Researcher: The target is the flagellar secretion chaperone FliS from unclassified Acidobacteriota: MVHASRAAQHYVQTQVRSSSPLELVVMLYDGAIRSVTTALDAMARGDIRTRRDAISKALAIVGELQGTLNMERGGEIAERLDALYTWMTDSIVEATVKQDPKPLEDVRRILDVLRDGWQQIAARPVPEPVA

The starting design is a nanobody of 121 residues: QVQLQESGGGLVQAGGSLRLSCAASGRTSRIVAMGWFRQAPGKEREFVAAIILLIGPTNYADSVKGRFTISRDNAKNTVYLQMNSLKPEDTAVYYCAASRGRFREESADYWGQGTQVTVSS

Modelled complex:
């Protein structure tokens, strides 16, 4: 059993505010990844308006993901995700302030890893009946 | 409060290998990243490698890519730096660091005491 996969599965099962389907979480991740990619492309070609709008959308989506965390019942995983979402927000701001694509590339990489983790959990068969 | 304890430094011939370990203890759940910096005599401390503990992505300095591998054991709250194909220019004090945010020297929250790695020609 992969250590990170087991921890993520446990968190999802204990998430009280997970009335939202896991499918919707993956869609939010896809939206954030698209927004960061748009921002990176706009930075590369000097399109300031497109970059600004894409950055604003990326920040809003990360904020929504962070705001839906169940810090009361989500335990250590919720704390680690909260810290990682703060890391993403700080990185997006830094990329904008310094006009540096590297922090945004880092955020996209992390979002992609997390999205794949959620998708693997959503695709897993229903657990075997309890003995 | 988090404490970092390093081990595994020492003297090795060029071309050799060493593995550094860094064990974190205390309230580790807010740590996003752990990794390594190094400082050679007369030089500024420089980034070596980092890993995002929860999910595993890694970053490396260009000077060590392909030779060094950072890994983690989350059950032990420990990160490792496997150093292969060591060169005399890898000689430095290696510092473990941990961060609740982006992994940078100026913003790392916790530091180990450092361990000497010496690569003889």
């Amino acid at each position: 059993m992969v250590h990170a996969s087991r921890a993520a599965q446990h968190y999802v099962q204990t998430q009280v505010r997970s009335s939202s389907p896991l499918e919707l979480v993956v869609m939010l991740y896809d939206g954030a990844i698209r927004s960061v990619t748009t921002a990176l492309d706009a930075m590369a070609r000097g399109d300031i308006r497109t970059r600004r709008d894409a950055i604003s959308k990326a920040l809003a989506i990360v904020g929504e993901l962070q705001g839906t965390l169940n810090m009361e019942r989500g335990g250590e995983i919720a704390e680690r995700l909260d810290a990682l979402y703060t890391w993403m927000t700080d990185s997006i701001v830094e990329a904008t302030v310094k006009q540096d694509p590297k922090p945004l590339e880092d955020v996209r990489r992390i979002l992609d890893v997390l999205r794949d983790g959620w998708q693997q959990i959503a695709a897993r068969p229903v657990p075997e009946p309890v003995a | 409060q988090v404490q970092l304890q390093e081990s595994g430094g020492g003297l090795v011939q060029a071309g050799g290998s060493l593995r550094l370990s860094c064990a974190a203890s205390g309230r580790t759940s807010r740590i996003v990243a752990m990794g390594w910096f190094r400082q050679a005599p007369g030089k500024e401390r420089e980034f070596v490698a980092a890993i995002i503990l929860l999910i595993g992505p890694t970053n490396y300095a260009d000077s060590v890519k392909g030779r060094f591998t950072i890994s983690r054991d989350n059950a032990k709250n420990t990160v490792y730096l496997q150093m292969n194909s060591l060169k005399p220019e890898d000689t430095a004090v290696y510092y473990c660091a941990a961060s609740r945010g982006r992994f940078r020297e100026e913003s790392a929250d916790y530091w180990g005491q450092g361990t000497q790695v010496t690569v003889s020609s």

How does it sit on the target?

Modeller: Every structure and binding effect discussed here is a computed prediction rather than a measurement. Numbering is sequential along each chain, with no antibody scheme.

The nanobody lies against a helical surface. In its CDR1, the backbones of Thr28 and Ile31 hydrogen-bond to target Arg80, Ser29 bonds to target Glu79, and Val32 rests on target Ala83, Leu84 and Trp87. In CDR2, Leu54 meets target Arg80 and Leu81, Ile55 and Pro57 cover a hydrophobic patch around target Ile110 and Val113, and Asn59 and the Thr58 backbone bond to target Arg109. In CDR3, Arg102 forms salt bridges with target Glu94 and Asp106, and Arg104 also pairs with that glutamate.

Researcher: Is the effect of binder Ile55→Leu on affinity positive, negative, or null?

Modeller: Negative, by prediction. Ile55 sits against target Ile110, Val113 and Leu114, whereas the leucine design cannot be placed reliably. Leucine is similarly hydrophobic but branches farther from the backbone, so shape may matter here. The starting design remains the current lead.

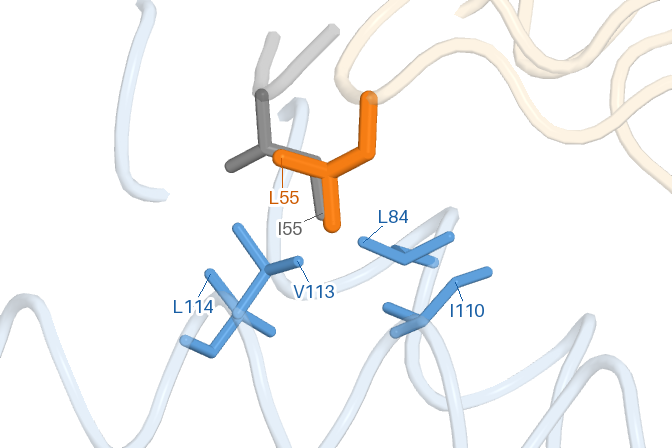
Binder Ile55→Leu, with the old side chain gray, the new one orange, and target Leu84, Ile110, Val113 and Leu114 blue. Dashes in these pictures mark polar contacts in a single prediction; some don't hold up in repeat predictions, and the text doesn't count them.

Researcher: Is Gly101→Pro in CDR3 harmful or helpful to the complex?

Modeller: Predicted to be very harmful. Glycine only grazes target Trp87, and with proline no dependable binding arrangement emerges. Proline restricts the backbone and removes its amide hydrogen, which may disturb the loop next to binder Arg102.

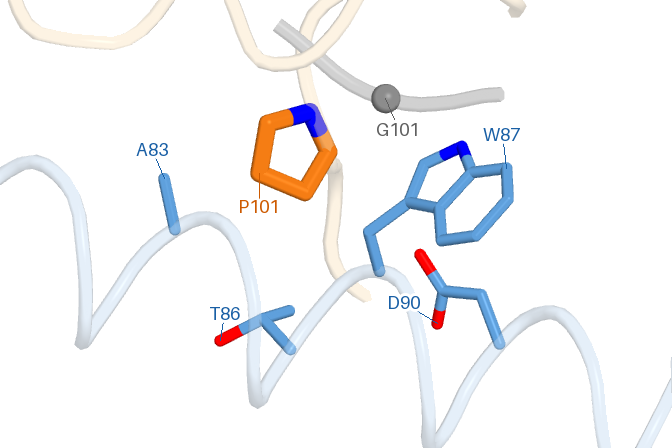
Binder Gly101→Pro beside target Ala83, Thr86, Trp87 and Asp90.

Researcher: Does Arg104→Ser, in the same loop, raise, lower, or preserve binding?

Modeller: It lowers predicted binding. Arginine forms a salt bridge with target Glu94, and the serine design's placement is uncertain. A short, neutral side chain probably cannot replace that charge pairing.

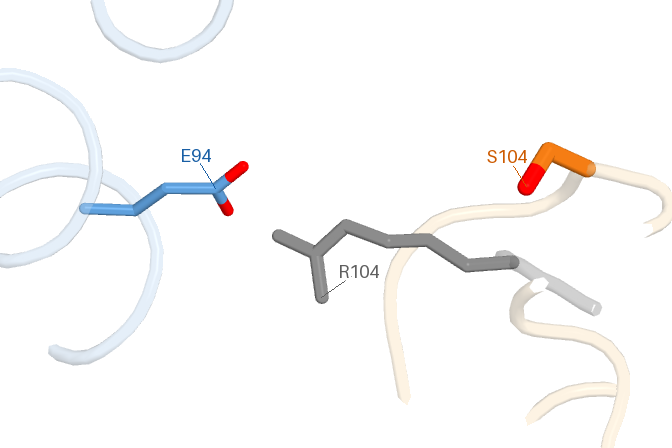
Binder Arg104→Ser near target Glu94.

Researcher: Is a design with Thr58→Val in CDR2 likely to gain or lose affinity?

Modeller: Likely neither; predicted affinity holds. The hydrogen bond to target Arg109 comes from the backbone, and valine keeps it. Binder Ile31 loses its backbone bond to target Arg80 at no evident cost. The edit is not carried forward.

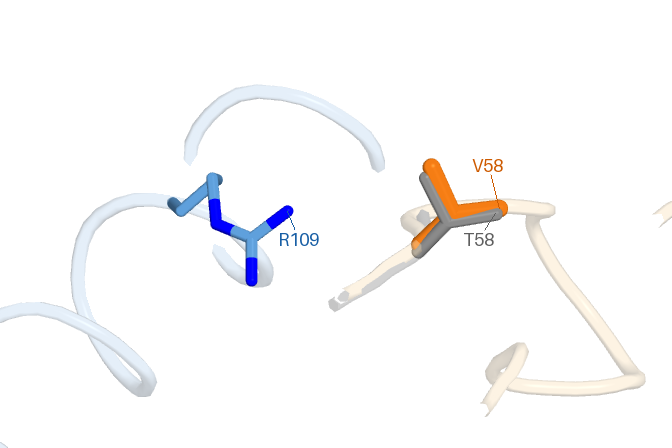
Binder Thr58→Val near target Arg109.

Researcher: Is the effect of Ile55→Val positive, negative, or null?

Modeller: Strongly positive in the prediction, and this design becomes the current lead. Valine keeps the contacts with target Ile110, Val113 and Leu114 and adds target Leu84, although binder Ile31 loses its backbone bond to target Arg80. Valine branches next to the backbone like isoleucine, and unlike leucine, but is smaller. That combination may seat it better in the patch.

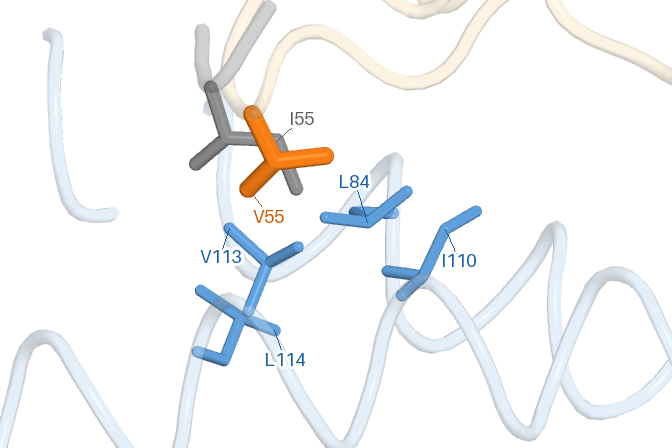
Binder Ile55→Val among target Leu84, Ile110, Val113 and Leu114.

Researcher: On that background, is Gly101→Ser harmful or helpful?

Modeller: Helpful, as modelled, so it joins Val55 in the current lead. Before this edit, the glycine backbone bonds to target Trp87. Serine only brushes that residue, while binder Asn59 gains a hydrogen bond to target Lys102. The local contacts do not explain the gain, which may be indirect.

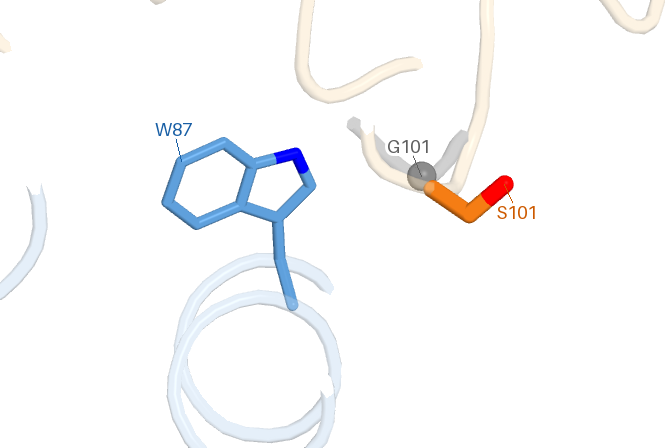
Binder Gly101→Ser beside target Trp87.

Researcher: With Val55 and Ser101 in place, does Thr58→Val raise, lower, or preserve binding?

Modeller: It preserves predicted binding again. Either residue makes the backbone bond to target Arg109, suggesting that the threonine hydroxyl contributes little. The current lead keeps Thr58.

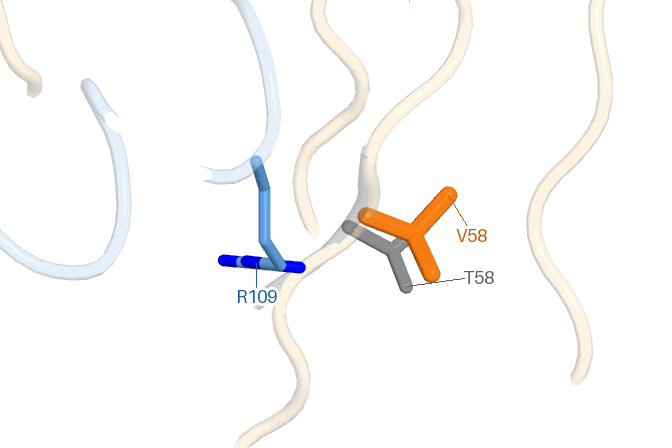
Binder Thr58→Val shown with target Arg109.

Researcher: Is Leu54→Arg in CDR2 likely to gain or lose affinity?

Modeller: It is expected to lose a great deal. Leucine lies against target Arg80 and Leu81, and the arginine design has no trustworthy placement. Putting a positive charge next to a target arginine and a hydrophobic side chain plausibly brings both repulsion and a cost for shedding water.

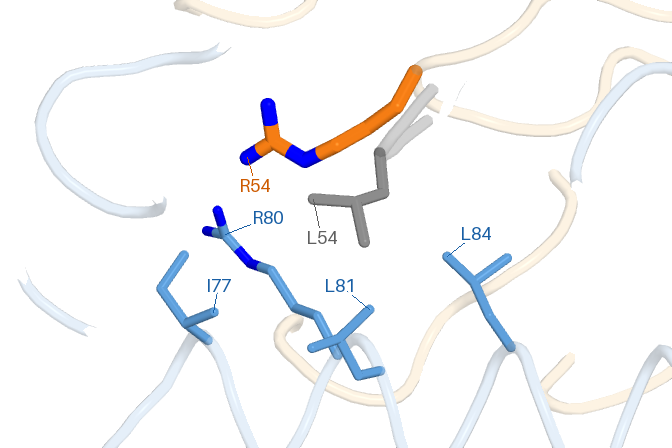
Binder Leu54→Arg among target Ile77, Arg80, Leu81 and Leu84.

Researcher: Is the effect of Pro57→Val, also in CDR2, positive, negative, or null?

Modeller: The computed effect is positive, and Val57 enters the current lead. Proline contacts target Arg109, Ile110 and Val113. Valine keeps Arg109 and Ile110 but gives up Val113, and binder Val55 loses its contact with target Leu84. These losses do not account for an improvement, though releasing proline's backbone constraint might.

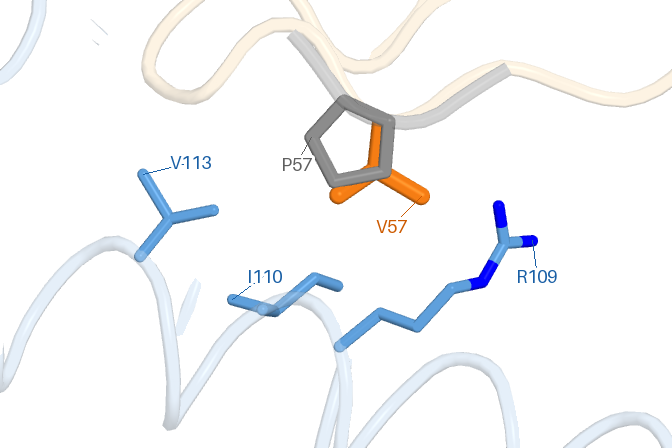
Binder Pro57→Val beside target Arg109, Ile110 and Val113.

Researcher: Is Val57→Ala harmful or helpful to the complex?

Modeller: Harmful, by prediction. Valine rests on target Arg109 and Ile110, while alanine only skims target Lys102, Asp106 and Arg109. Binder Thr28 also loses its hydrogen bonds to target Arg80, and binder Asn59 its bond to target Arg109. A lone methyl group seems too small to support this part of the interface.

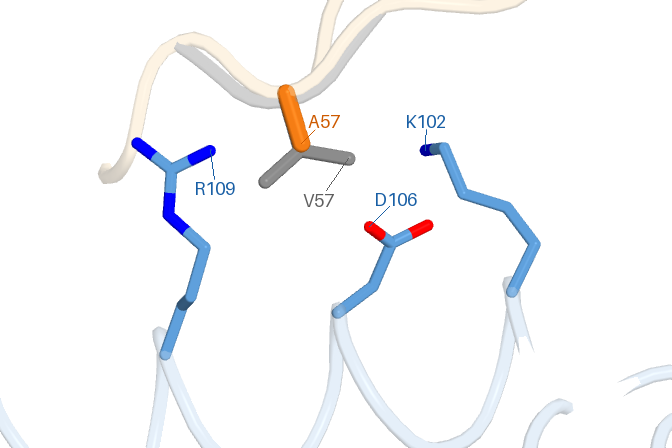
Binder Val57→Ala near target Lys102, Asp106 and Arg109, with the old binder laid onto the new pose.

Researcher: Does Val57→Thr raise, lower, or preserve binding?

Modeller: It lowers modelled binding. Threonine keeps target Arg109 but loses target Ile110, and the nanobody shifts. Binder Ala33, Ile52 and Leu54 gain contacts with target Trp87, Asp106 and Val113, respectively. Meanwhile, binder Thr28 loses its bonds to target Arg80, and binder Ser29 its packing against target Glu79. Threonine is about valine's size, so its polar hydroxyl is the likely problem. Val57 stays.

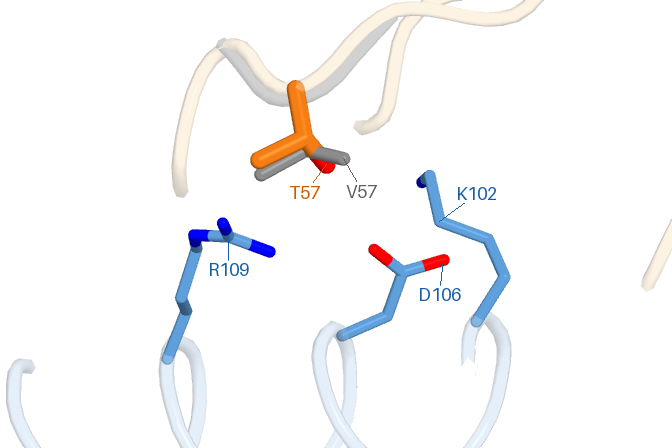
Binder Val57→Thr near target Lys102, Asp106 and Arg109, with the old binder superimposed on the new pose.

Researcher: Is a design with Asn59→Tyr in CDR2 likely to gain or lose affinity?

Modeller: It is predicted to lose heavily. Asparagine hydrogen-bonds to target Lys102 and Arg109, whereas tyrosine leans on target Asp106. Binder Thr28 also loses its bonds to target Arg80. The bulky ring appears to be a poor substitute for a compact, well-placed polar group.

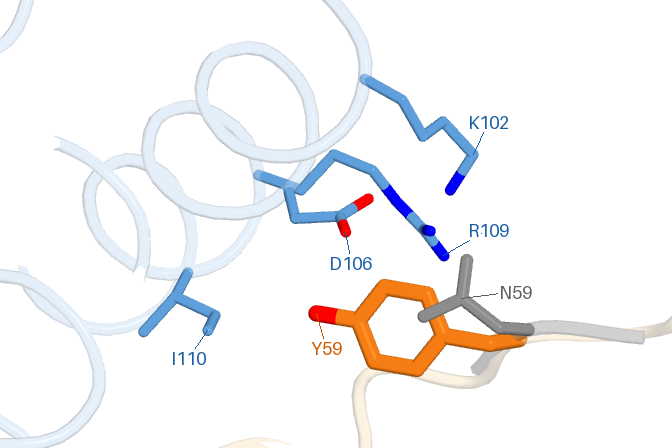
Binder Asn59→Tyr among target Lys102, Asp106, Arg109 and Ile110.

Researcher: Is the effect of Arg102→Leu in CDR3 positive, negative, or null?

Modeller: Strongly negative, as computed. The binder's arginine lies against target Trp87, Ser91 and Pro103, hydrogen-bonds to that serine, and forms salt bridges with target Glu94 and Asp106. The leucine design yields no reliable complex, presumably because hydrophobic bulk supplies neither the charge nor the hydrogen bonding.

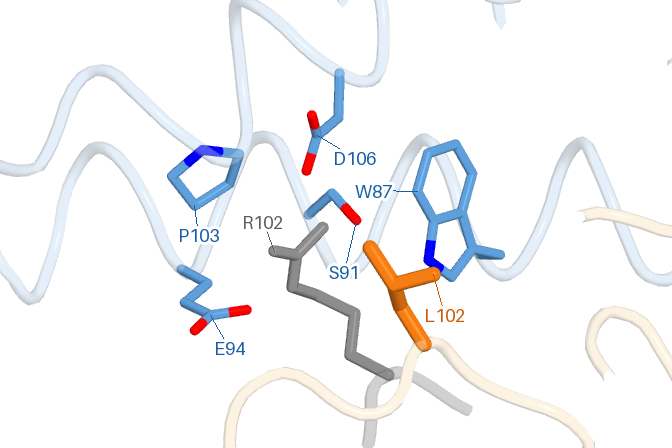
Binder Arg102→Leu among target Trp87, Ser91, Glu94, Pro103 and Asp106.

Researcher: Is Asn59→Lys harmful or helpful?

Modeller: Very harmful in the prediction. Lysine makes a salt bridge with target Asp106 but gives up the hydrogen bonds to target Lys102 and Arg109. Those positive neighbours may also repel it, so a new salt bridge has to be weighed against its surroundings and what it replaces.

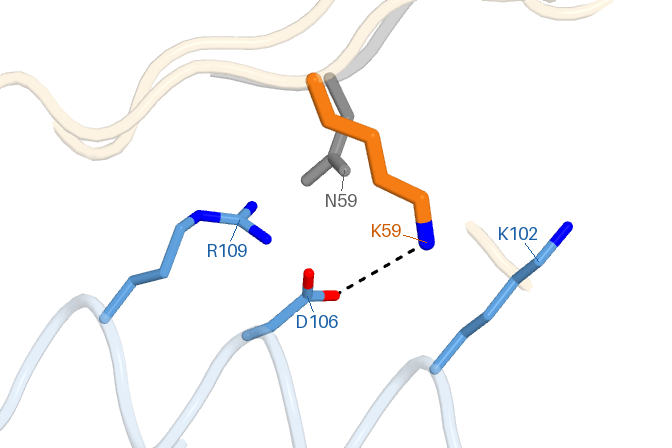
Binder Asn59→Lys beside target Lys102, Asp106 and Arg109.

Researcher: Does Thr58→Ser raise, lower, or preserve binding?

Modeller: It preserves computed binding. The backbone bond to target Arg109 persists, and threonine's methyl group appears dispensable. The current lead is unchanged.

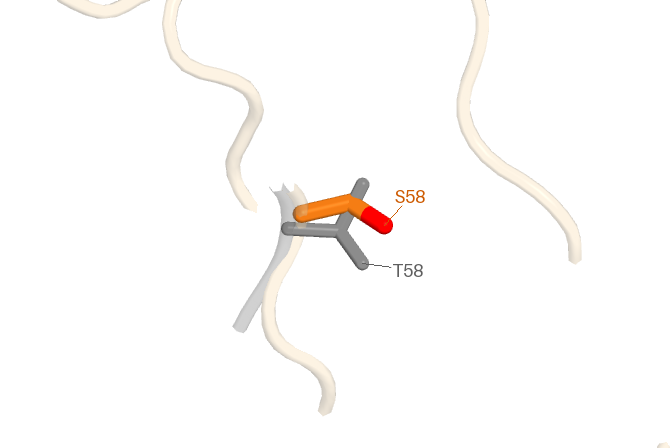
Binder Thr58→Ser, with no target residue close enough to be drawn.

Researcher: Is the design with binder Arg102→Asn likely to gain or lose affinity?

Modeller: It is expected to lose affinity. Asparagine makes only glancing contact with target Trp87 and Glu94, without arginine's packing, salt bridges or bond to target Ser91. Binder Thr28 also loses its side-chain bond to target Arg80. Polarity alone seems insufficient without reach and positive charge.

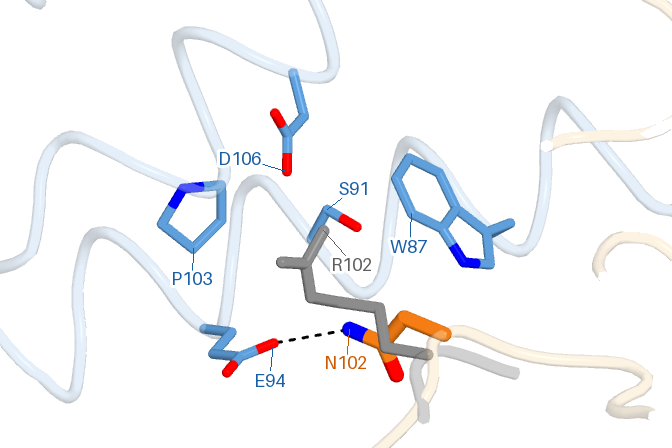
Binder Arg102→Asn among target Trp87, Ser91, Glu94, Pro103 and Asp106.

Researcher: Is the effect of Thr58→Glu positive, negative, or null?

Modeller: Null, as modelled. Glutamate keeps the backbone bond to target Arg109 without forming a salt bridge to it. Binder Ser101 gains a backbone bond to target Trp87, with no clear benefit. Thr58 stays.

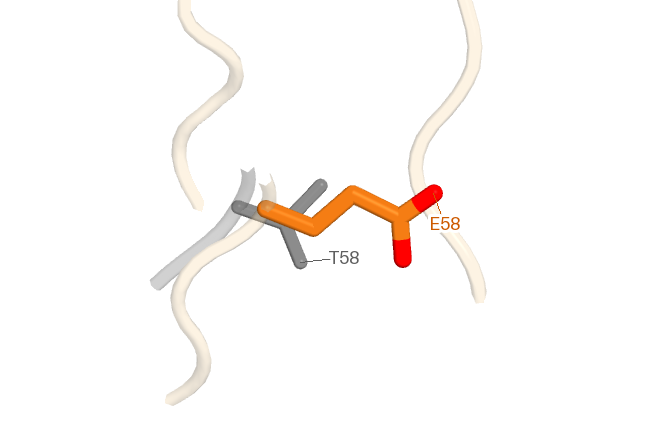
Binder Thr58→Glu, with no target residue near enough to appear.

Researcher: Is Ser101→Asn harmful or helpful to the complex?

Modeller: Neither; the prediction is roughly neutral. Serine lightly touches target Trp87, and asparagine brushes both Trp87 and target Asp90. The larger side chain apparently finds no substantial interaction, and the current lead keeps serine.

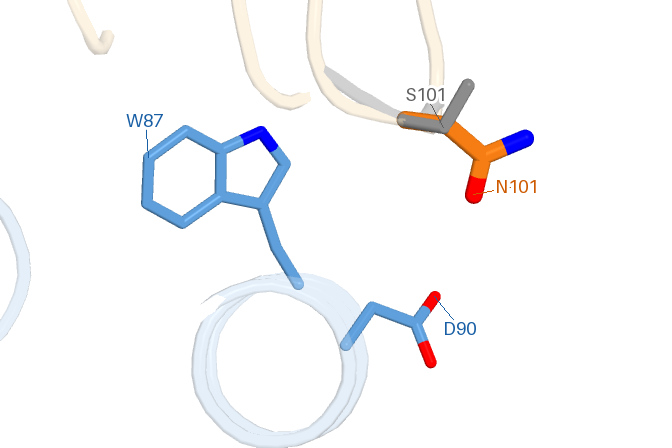
Binder Ser101→Asn beside target Trp87 and Asp90.

Researcher: Which design is best overall?

Modeller: The one carrying Ile55→Val, Pro57→Val and Gly101→Ser. It is predicted to bind far better than the starting design, and its interface is modelled with confidence. Its sequence is: QVQLQESGGGLVQAGGSLRLSCAASGRTSRIVAMGWFRQAPGKEREFVAAIILLVGVTNYADSVKGRFTISRDNAKNTVYLQMNSLKPEDTAVYYCAASRSRFREESADYWGQGTQVTVSS

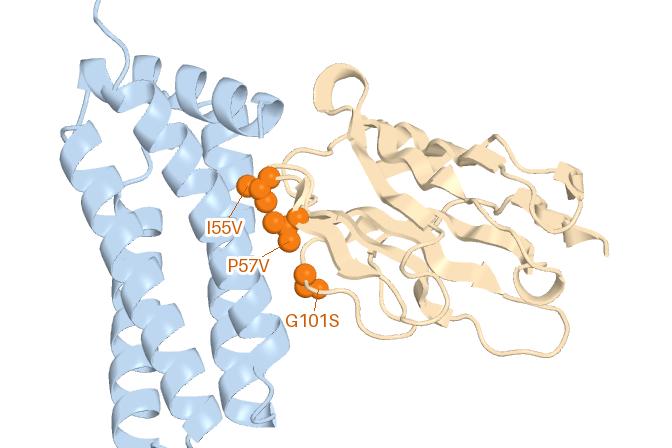
The whole final complex, with the target pale blue, the binder pale orange, and the side chains that differ from the start as orange spheres.

Researcher: What does this target want from a binder?

Modeller: In CDR2, the predictions favor closely fitted hydrophobic side chains. Binder Leu54 lies on target Arg80, Leu81 and Leu84, Val55 on target Ile110, Val113 and Leu114, and Val57 on target Arg109 and Ile110. Beside them, the compact, neutral amide of binder Asn59 suits target Lys102 and Arg109.

In CDR3, they favor long, positive side chains: Arg102 to lie along target Trp87 and reach target Ser91, Glu94 and Asp106, and Arg104 to pair with target Glu94, despite the like charge of target Lys98 nearby. Serine or asparagine suits binder position 101. Binder position 58 bonds through its backbone and accepts threonine, valine, serine or glutamate.

The final interface also includes binder Thr28 with target Arg80, Ser29 with target Glu79, Arg30 with target Asp82, and Val32 and Ile52 with target Trp87, though no edit tests those positions.

On the binder, the predictions argue most strongly against arginine at 54, tyrosine or lysine at 59, proline at 101 and leucine at 102. They also disfavor leucine at 55, alanine or threonine at 57, asparagine at 102 and serine at 104.